The target is an outer membrane protein beta-barrel domain-containing protein from Flavihumibacter, and the binder is a nanobody, with both chains numbered sequentially as shown.

Target sequence: MKQIITCLGFFAIVSVANAQVPKGSLLVGGTMGMNSNNVSSGSGSGNTSSNFSIAPRISYAVANNLLLSGKAGFDFNQTKYENGQNLKNNGVNLGLFAKKLIPIKGAFGWYPELGVSVFTGKQQYLNVVGQRVEMHNKGFSTGITPGLYYQAGSRFLVNVEFGGLQFSSSRSENESNDLINKTRGIGFSLFQTFQLGFDFIIK

Starting nanobody: QVQLVESGGGLVQSGDSLRLSCTASGRISNYLAMGWYRQAPGKRRELVADINSDGSTNYADSVKGRFTISRDNTKDTVYLQMNSLKPEDTAVYYCNALGFSNYLNYWGKGTQVTVSS

Structure prediction before any mutation:
């Protein structure tokens, strides 16, 4: 009896260590980050840039370890110059994503994430006389992003995403809605951008 | 998280050439596009040229054939080679980057280019 219970306990531990999100699970989570830099030009002038981002998400497991997610992202950037001017650069994105969790060892694994999103943003810049002026952009993107995850207990996951392959199309307009630029392109990076996130299984 | 620093502006005569540089605080491979805009006094800011992550380029009609945009990923720098400059090219030139993940535009503080006749 005790020997069987010990074996079942070990087998249960191994099962939990093989990171699983069962079909039908509902998860809430998100990512966040912040950063601050100082930059000086060769002429001795400088600025300080601060960034804050938060991206809540809701996910549903349509099959074991196969998650569909809705995400909303909010980005806030501010650059402060030595002359007291500050410029704000803010954005919102909404997206739908699918990811497949692939265990590697224990509670640790990786995943590809495929997604589509739409975005809009407002950016401030200085005109030639030093006045603050706005432009805004909008567009869409699609891509695939690799990530690593760790299941810390049965209900909690942490993850990091790095790089990816992205295609996007964007248009930028001035305050009068005159088109300034259209930009489209494909970008690839790996290990050069990082996002840290978490999920909690509520069902 | 992105800082852009322009250099290479100055006073030149009509017909001269200038090369502008824009150095990013991060790797330029992290941006979907980088480019140059300009603004003359009393005018709105306009696109001059951009270069996408795949290497494709766009130019304003007014500079096509005279200006060339390029990038050097090892120096995290985007260049604007400006040939056959005209007085109408006089403006503050701004570097711009479009973020890979957040799709926000980031601006430099600009460098003055003045073309005298």
């Amino acid at each position: 009896m005790k020997q069987i219970i010990t074996c079942l306990g070990f087998f249960a531990i191994v099962s939990v260590a093989n990171a699983q999100v069962p079909k039908g699970s509902l998860l809430v989570g998100g990512t966040m980050g912040m950063n601050s830099n100082n930059v000086s030009s060769g002429s001795g002038s400088g600025n300080t840039s601060s960034n804050f981002s938060i991206a809540p998400r809701i996910s549903y497991a349509v099959a074991n370890n196969l998650l569909l997610s809705g995400k909303a992202g909010f980005d806030f950037n501010q650059t402060k110059y030595e002359n007291g001017q500050n410029l704000k650069n803010n954005g919102v994105n909404l997206g739908l994503f699918a990811k497949k969790l692939i265990p590697i060892k224990g509670a640790f694994g990786w995943y590809p994430e495929l997604g589509v999103s739409v975005f809009t943003g407002k950016q401030q810049y200085l005109n030639v006389v030093g006045q603050r002026v706005e432009m805004h952009n909008k567009g869409f993107s699609t891509g695939i992003t690799p990530g690593l995850y760790y299941q810390a207990g049965s209900r909690f996951l942490v993850n990091v995403e790095f790089g990816g392959l992205q295609f996007s199309s964007s248009r930028s307009e001035n305050e009068s809605n005159d088109l300034i630029n259209k930009t489209r392109g494909i970008g690839f990076s790996l290990f050069q951008t990082f996002q840290l996130g978490f999920d909690f299984i509520i069902k | 998280q992105v800082q852009l620093v322009e250099s290479g502006g100055g006073l030149v005569q009509s017909g001269d050439s200038l090369r502008l540089s824009c150095t990013a605080s991060g790797r330029i491979s992290n941006y979907l596009a980088m480019g140059w805009y300009r603004q003359a006094p009393g005018k709105r800011r306009e696109l001059v040229a951009d270069i996408n992550s795949d290497g494709s380029t766009n130019y304003a009609d007014s500079v096509k054939g005279r200006f060339t945009i390029s990038r050097d990923n090892t120096k995290d720098t985007v260049y604007l080679q400006m040939n056959s400059l005209k007085p109408e090219d006089t403006a503050v030139y701004y570097c711009n980057a479009l973020g890979f993940s957040n799709y926000l535009n980031y601006w430099g503080k600009g460098t003055q280019v003045t073309v005298s006749s």

The structures here are computer models, and every verdict on binding is a forecast from them, not a laboratory result.

Trial 1 takes the starting design and makes one substitution in the third binding loop, CDR3: Tyr103→Gln. The tyrosine packs against target Phe119, Ser141 and Ser168, hydrogen-bonds to Gln166, and reaches Asn137 through its backbone. With glutamine there, predicted binding is essentially unchanged, so the starting design remains the working design. Gln103 still packs on Phe119 and Ser141 and hydrogen-bonds to Ser168, but the links to Gln166 and Asn137 are gone. Perhaps a polar side chain of fair length replaces enough of what the tyrosine does.

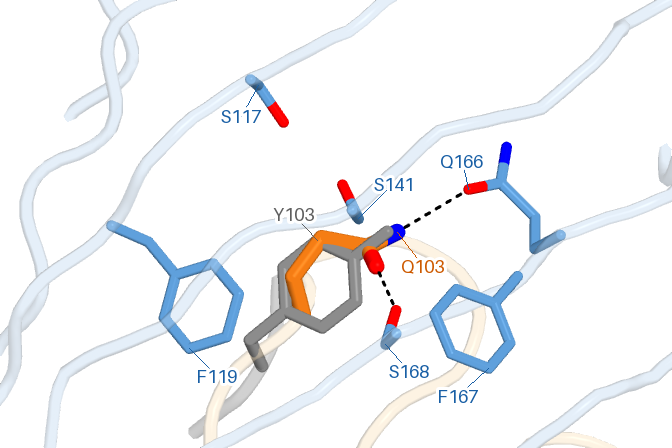
Tyr103→Gln, with the old side chain in gray, the new one in orange, and target residues including Phe119, Ser141, Gln166 and Ser168 in blue. These views use one predicted model apiece and draw its polar contacts as dashes; only those that persist from model to model count as bonds in the text.

Trial 2 moves to the end of the same loop, with Tyr106→Asn. In the working design, Tyr106 packs on target Asn77. The modelled interface deteriorates, and the substitution is dropped. The model cannot place Asn106 against the target with any confidence. A likely reason is size: asparagine is much smaller than tyrosine and has no aromatic ring to lay against the surface.

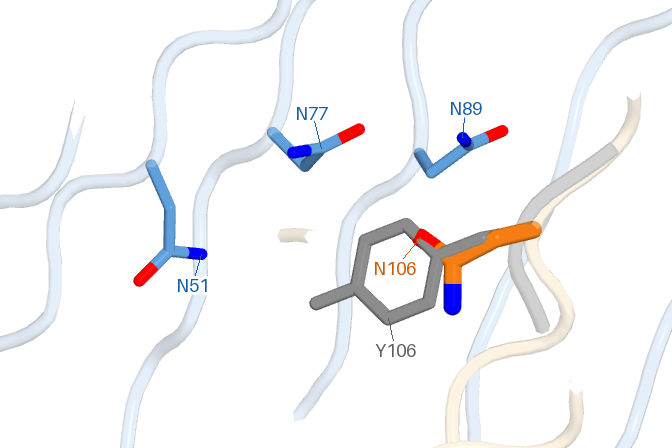
Tyr106→Asn, shown with target residues Asn51, Asn77 and Asn89.

In trial 3, two CDR3 substitutions arrive together: Tyr103→Gly and Asn105→His. We have met Tyr103 and its contacts; Asn105 sits close to target Gln123, Asn137 and Ser172 without engaging them firmly. The pair ranks better, and both substitutions are carried forward. Gly103 keeps only the backbone hydrogen bond to Asn137. His105 packs on Gln123 and Met135, hydrogen-bonds to Ser172, and adds a backbone hydrogen bond to Gln123. Nearby, Phe100 gains a backbone hydrogen bond to Ser168 and packs on Ile186. One inference is that removing the bulky tyrosine gives the loop room to settle, but the two changes are never separated.

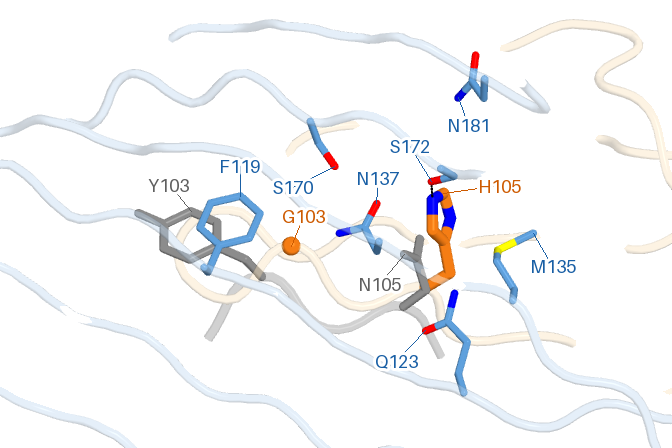
Tyr103→Gly and Asn105→His, shown with target residues including Gln123, Met135, Asn137 and Ser172.

Trial 4 pairs Ala33→His, in CDR1, with Tyr106→Val, in CDR3. Ala33 only brushes target Thr183, and in this working design Tyr106 has just a light touch on Asn89. Predicted binding is reduced, and neither change is kept. Yet His33 packs on Thr183 and hydrogen-bonds to it, while Val106 stays as loosely placed as the tyrosine was. Elsewhere, Arg44 loses a hydrogen bond to Ser176 and Asn52 loses one to the backbone of Arg184. Those losses may outweigh the local gain, though which substitution causes them is unclear.

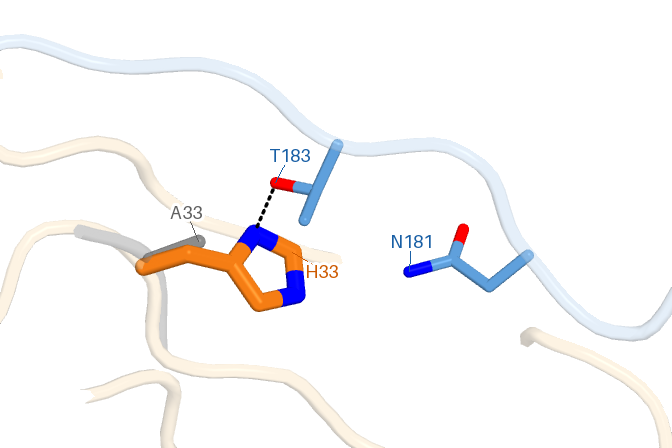
Ala33→His, shown with target residues Asn181 and Thr183.

Trial 5 stays in CDR1 with Ser29→Thr and Leu32→His. Ser29 lies near target Gln192, making little contact, whereas Leu32 packs on Ser168 and Gly185. The result ranks far worse, and the working design stands. Neither new residue has a reliable position in the model. Histidine is more polar than leucine and may suit this packing spot poorly, but the threonine came with it, so the blame cannot be assigned.

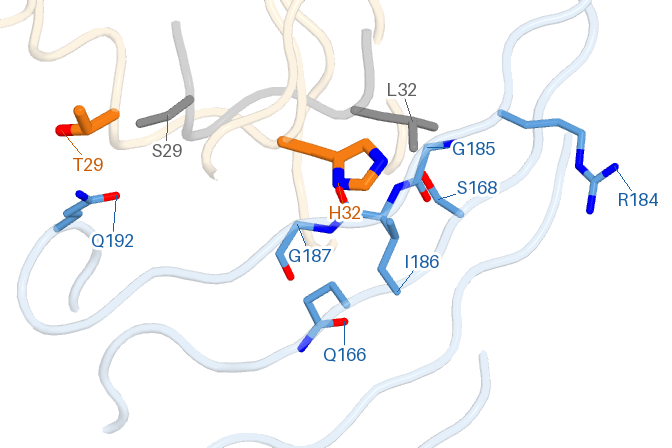
Ser29→Thr and Leu32→His, shown with target residues including Ser168, Gly185, Ile186 and Gln192.

Trial 6 returns to CDR3 with Phe100→Thr and His105→Thr. Phe100 packs on target Gln166, Ile186 and Gly187 and holds Ser168 through its backbone; His105 makes the contacts it acquired in trial 3. Together the threonines are predicted to diminish binding, and both are set aside. Thr100 keeps only a faint touch on Gln166, and Thr105 has a single hydrogen bond, to Asn137. Threonine is smaller than either residue it replaces, which plausibly explains the thinner packing.

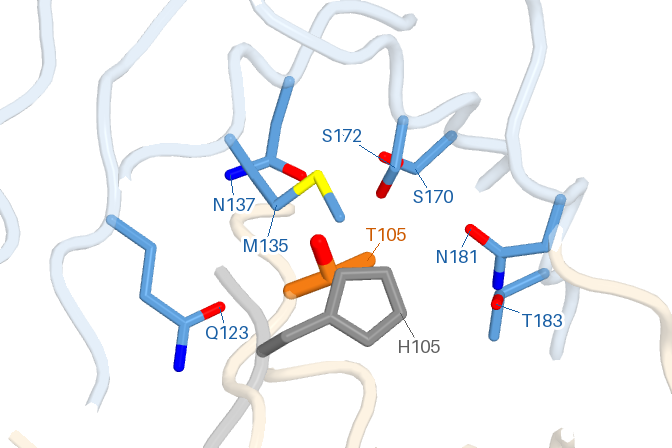
His105→Thr, shown with target residues including Gln123, Met135, Asn137 and Ser172.

Trial 7 tests one change in CDR1: Leu32→Trp. The leucine still packs on target Ser168 and Gly185. Predicted binding is strongly reduced, so Leu32 stays. Trp32 cannot be placed confidently. The indole is far larger than leucine's side chain, and there may simply be no room for it here.

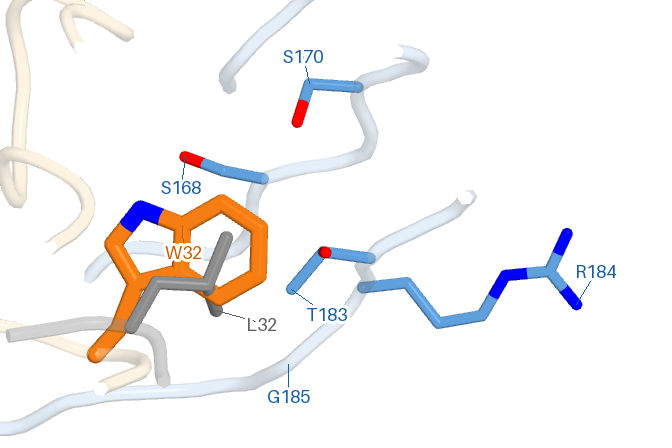
Leu32→Trp, shown with target residues Ser168, Ser170, Thr183, Arg184 and Gly185.

Trial 8 looks at position 100 by itself, with Phe100→Ser. The phenylalanine has the same contacts as before, with Gln166, Ile186, Gly187 and Ser168. The modelled interface deteriorates, and the phenylalanine is retained. Ser100 finds no dependable position. Since nothing else changes, the loss belongs to this substitution, and the likely cause is the missing bulk and greasy surface of the ring.

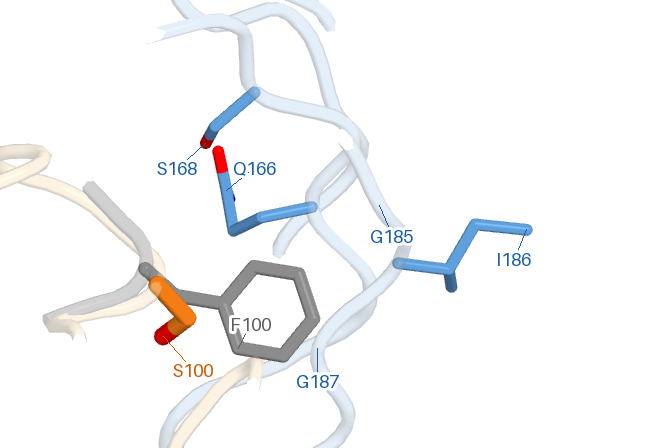
Phe100→Ser, shown with target residues Gln166, Ser168, Gly185, Ile186 and Gly187.

Trial 9 is another single substitution in CDR3, Leu104→Phe. Leu104 packs on target Asn89. The new version ranks far better and becomes the working design. Phe104 packs on Asn89, Asn90, Gly91 and Gln123. There is some reshuffling: His105 moves its packing from Gln123 to Asn181, and Arg44 loses its hydrogen bond to Ser176. The probable reason for the gain is that a larger, flat aromatic ring covers more of this polar patch.

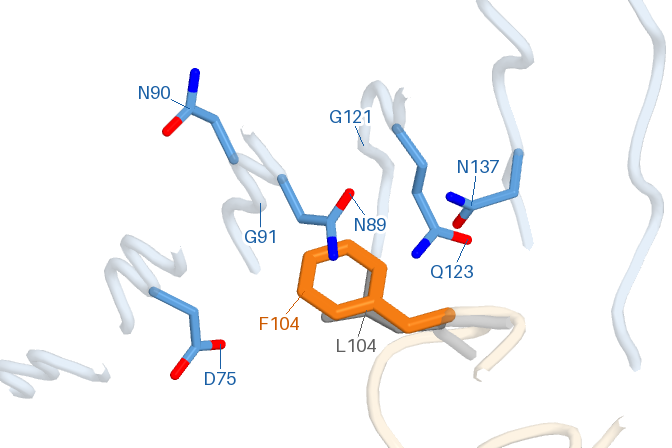
Leu104→Phe, shown with target residues including Asn89, Asn90, Gly91 and Gln123.

Trial 10 combines Ser101→Gln and Gly103→Asp, both in CDR3. Ser101 lies near target Phe119, Ser141 and Gln166, and Gly103 near several residues including Phe119 and Asn137, all without firm contact. Predicted binding falls sharply, and both changes are left behind. On paper the contacts look richer: Gln101 hydrogen-bonds to Thr193 and to the backbone of Gly163, with its own backbone reaching Gln166, while Asp103 packs on Phe119 and hydrogen-bonds to Gln166. The whole pose shifts, however, and the contact list does not explain the drop. Setting a negative charge against Phe119 is one possible cost.

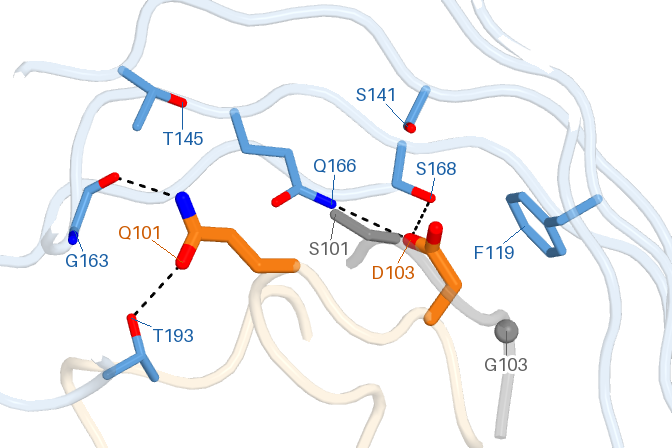
Ser101→Gln and Gly103→Asp, shown with target residues including Phe119, Gly163, Gln166 and Thr193.

Trial 11 joins Asp54→Leu, in CDR2, with Asn96→Gln, at the start of CDR3. Asp54 comes near target Ile186 without packing on it, and Asn96 has no steady partner. The modelled interface improves, and both substitutions enter the working design. Leu54 now packs on Ile186, and Gln96 hydrogen-bonds to Thr183. The pose shifts too, with Leu32 packing on Gln166 and Ile186 and forming a backbone-to-backbone hydrogen bond with Ile186. Swapping a charged side chain for a greasy one beside isoleucine makes chemical sense, but the share owed to each change is unknown.

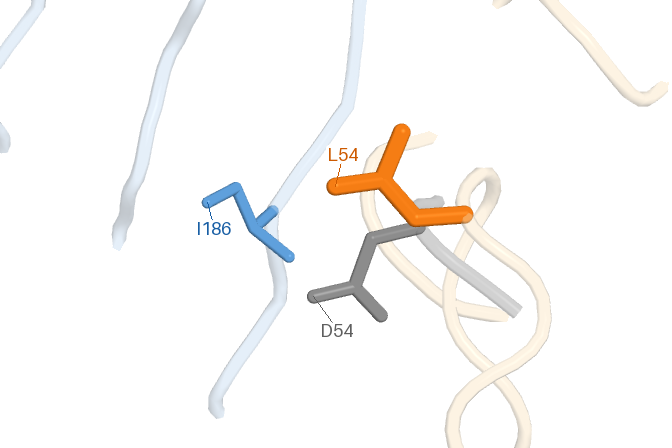
Asp54→Leu, with the old binder laid onto the new pose, shown with target residue Ile186.

Trial 12 revisits one earlier change alone: Ser101→Gln. In the current pose, Ser101 has no lasting contact with the target. Predicted binding is unchanged, and the serine stays. Gln101 packs on target Asp75 and hydrogen-bonds to it, while Arg44 gives up its hydrogen bond to the backbone of Leu179. Gains and losses may roughly cancel.

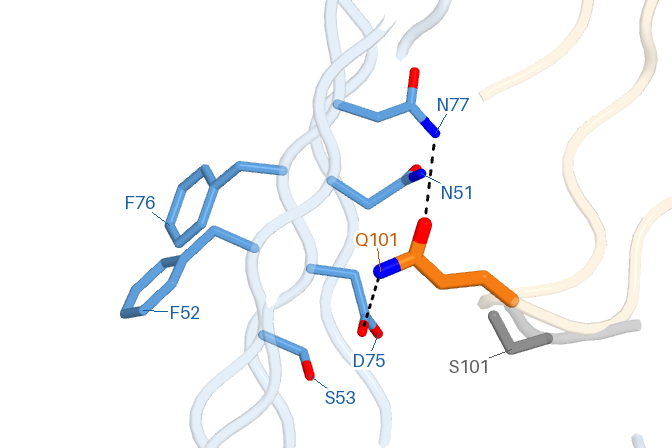
Ser101→Gln, shown with target residues including Asp75, Phe76 and Asn77.

Trial 13 sets Ser29→Asp in CDR1 beside Phe104→Leu in CDR3. Ser29 hovers near target Phe188 and Ser189; Phe104 covers Asn89, Asn90, Gly91 and Gln123. The pair ranks far worse and goes no further. Asp29 comes only loosely near Gln192, and Leu104 packs on Asn89 alone. Both Leu32 and Ser53 lose backbone-to-backbone hydrogen bonds with Ile186. The smaller side chain at 104 probably contributes, though Asp29 may as well.

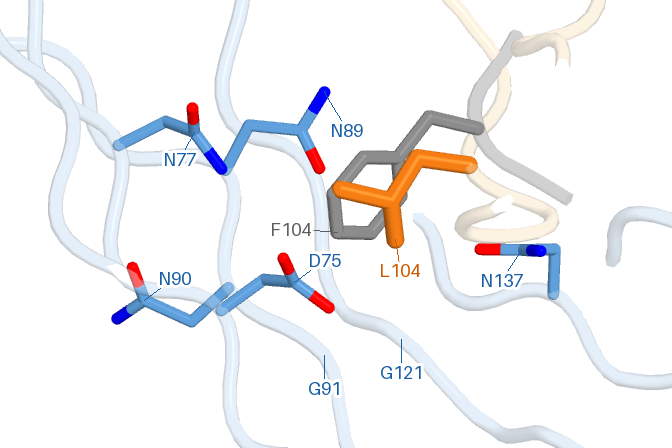
Phe104→Leu, shown with target residues including Asn89, Asn90 and Gly91.

Trial 14 places Phe104→Leu with a different partner, Leu98→Tyr, also in CDR3. Leu98 packs on target Thr183 and Arg184, and Phe104 has its usual broad footing. Again the design is predicted to bind much less well, and the working design holds. Tyr98 packs on Ser170 and Thr183, but Leu104 merely grazes Gly91 and Asn137. The pose moves, and Leu32 loses its backbone link to Ile186. Reduced cover at 104 fits the result, without clearing Tyr98.

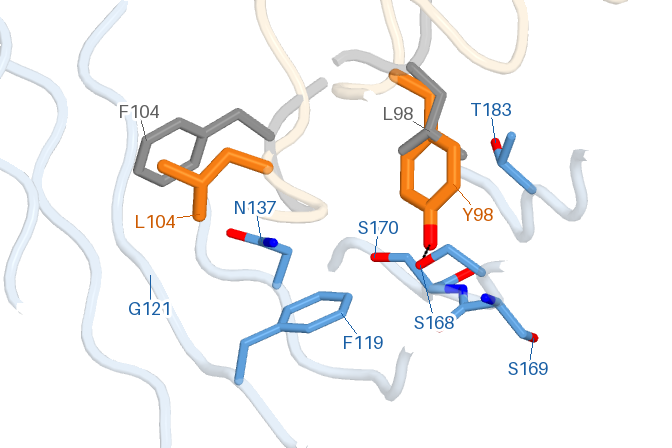
Leu98→Tyr and Phe104→Leu, shown with target residues including Asn137, Ser170 and Thr183.

Trial 15 changes two CDR2 residues, Asn52→Ser and Leu54→Tyr. Both original side chains pack on target Ile186. Predicted binding is heavily reduced, and neither substitution is adopted. Ser52 has no steady contact, and Tyr54 barely meets Ile186. Leu32 and Ser53 also lose their backbone-to-backbone hydrogen bonds with that isoleucine. Serine may be too short to reach it, but the two changes cannot be told apart.

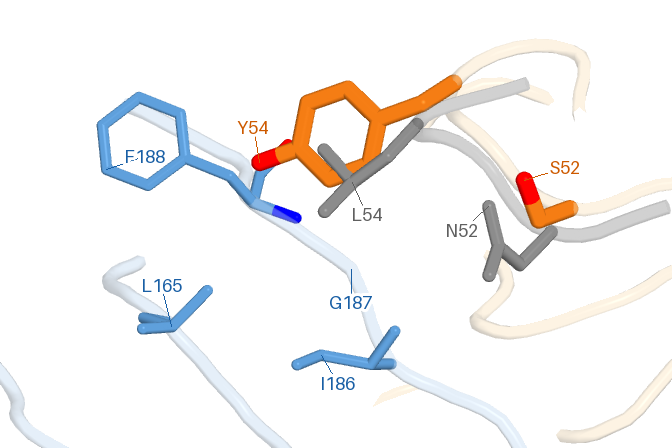
Asn52→Ser and Leu54→Tyr, shown with target residues Leu165, Ile186, Gly187 and Phe188.

The best design overall is therefore the one from trial 11, carrying Asp54→Leu, Asn96→Gln, Tyr103→Gly, Leu104→Phe and Asn105→His. It ranks far better than the starting nanobody.

Final design: QVQLVESGGGLVQSGDSLRLSCTASGRISNYLAMGWYRQAPGKRRELVADINSLGSTNYADSVKGRFTISRDNTKDTVYLQMNSLKPEDTAVYYCQALGFSNGFHYWGKGTQVTVSS

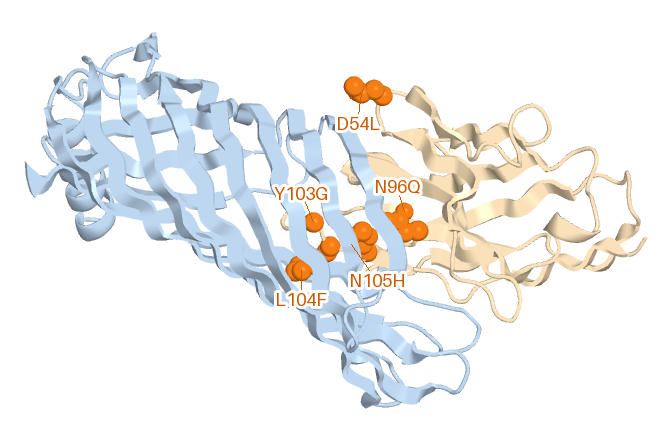
The whole final complex, with the target in pale blue, the binder in pale orange, and the side chains that differ from the start as orange spheres.

What, then, does this target want from a binder? The predictions most clearly favor a large aromatic at 104, where phenylalanine spreads over target Asn89, Asn90, Gly91 and Gln123. They also favor keeping Phe100, since serine alone weakens the modelled interface. Around target Ile186, they favor greasy side chains of moderate size: leucine at 32, where tryptophan alone does great harm, and probably leucine at 54, although that gain came together with Gln96, whose hydrogen bond to Thr183 may matter too. Asn52 packs on the same isoleucine and looks worth keeping, though its replacement was tested only alongside Tyr54.

Gly103 and His105 succeed as a pair, so their separate worth is open. Position 103 accepts glutamine in place of tyrosine in the starting design, but aspartate is a risk: it appears in a far worse pair whose other member, Gln101, proves neutral by itself in a later design. At 106, the starting design prefers tyrosine to asparagine. What to avoid, on these forecasts, is shrinking the aromatics at 100 and 104, forcing a bulky ring in at 32, and judging a substitution by its new contacts alone, because several designs gain hydrogen bonds and still rank worse.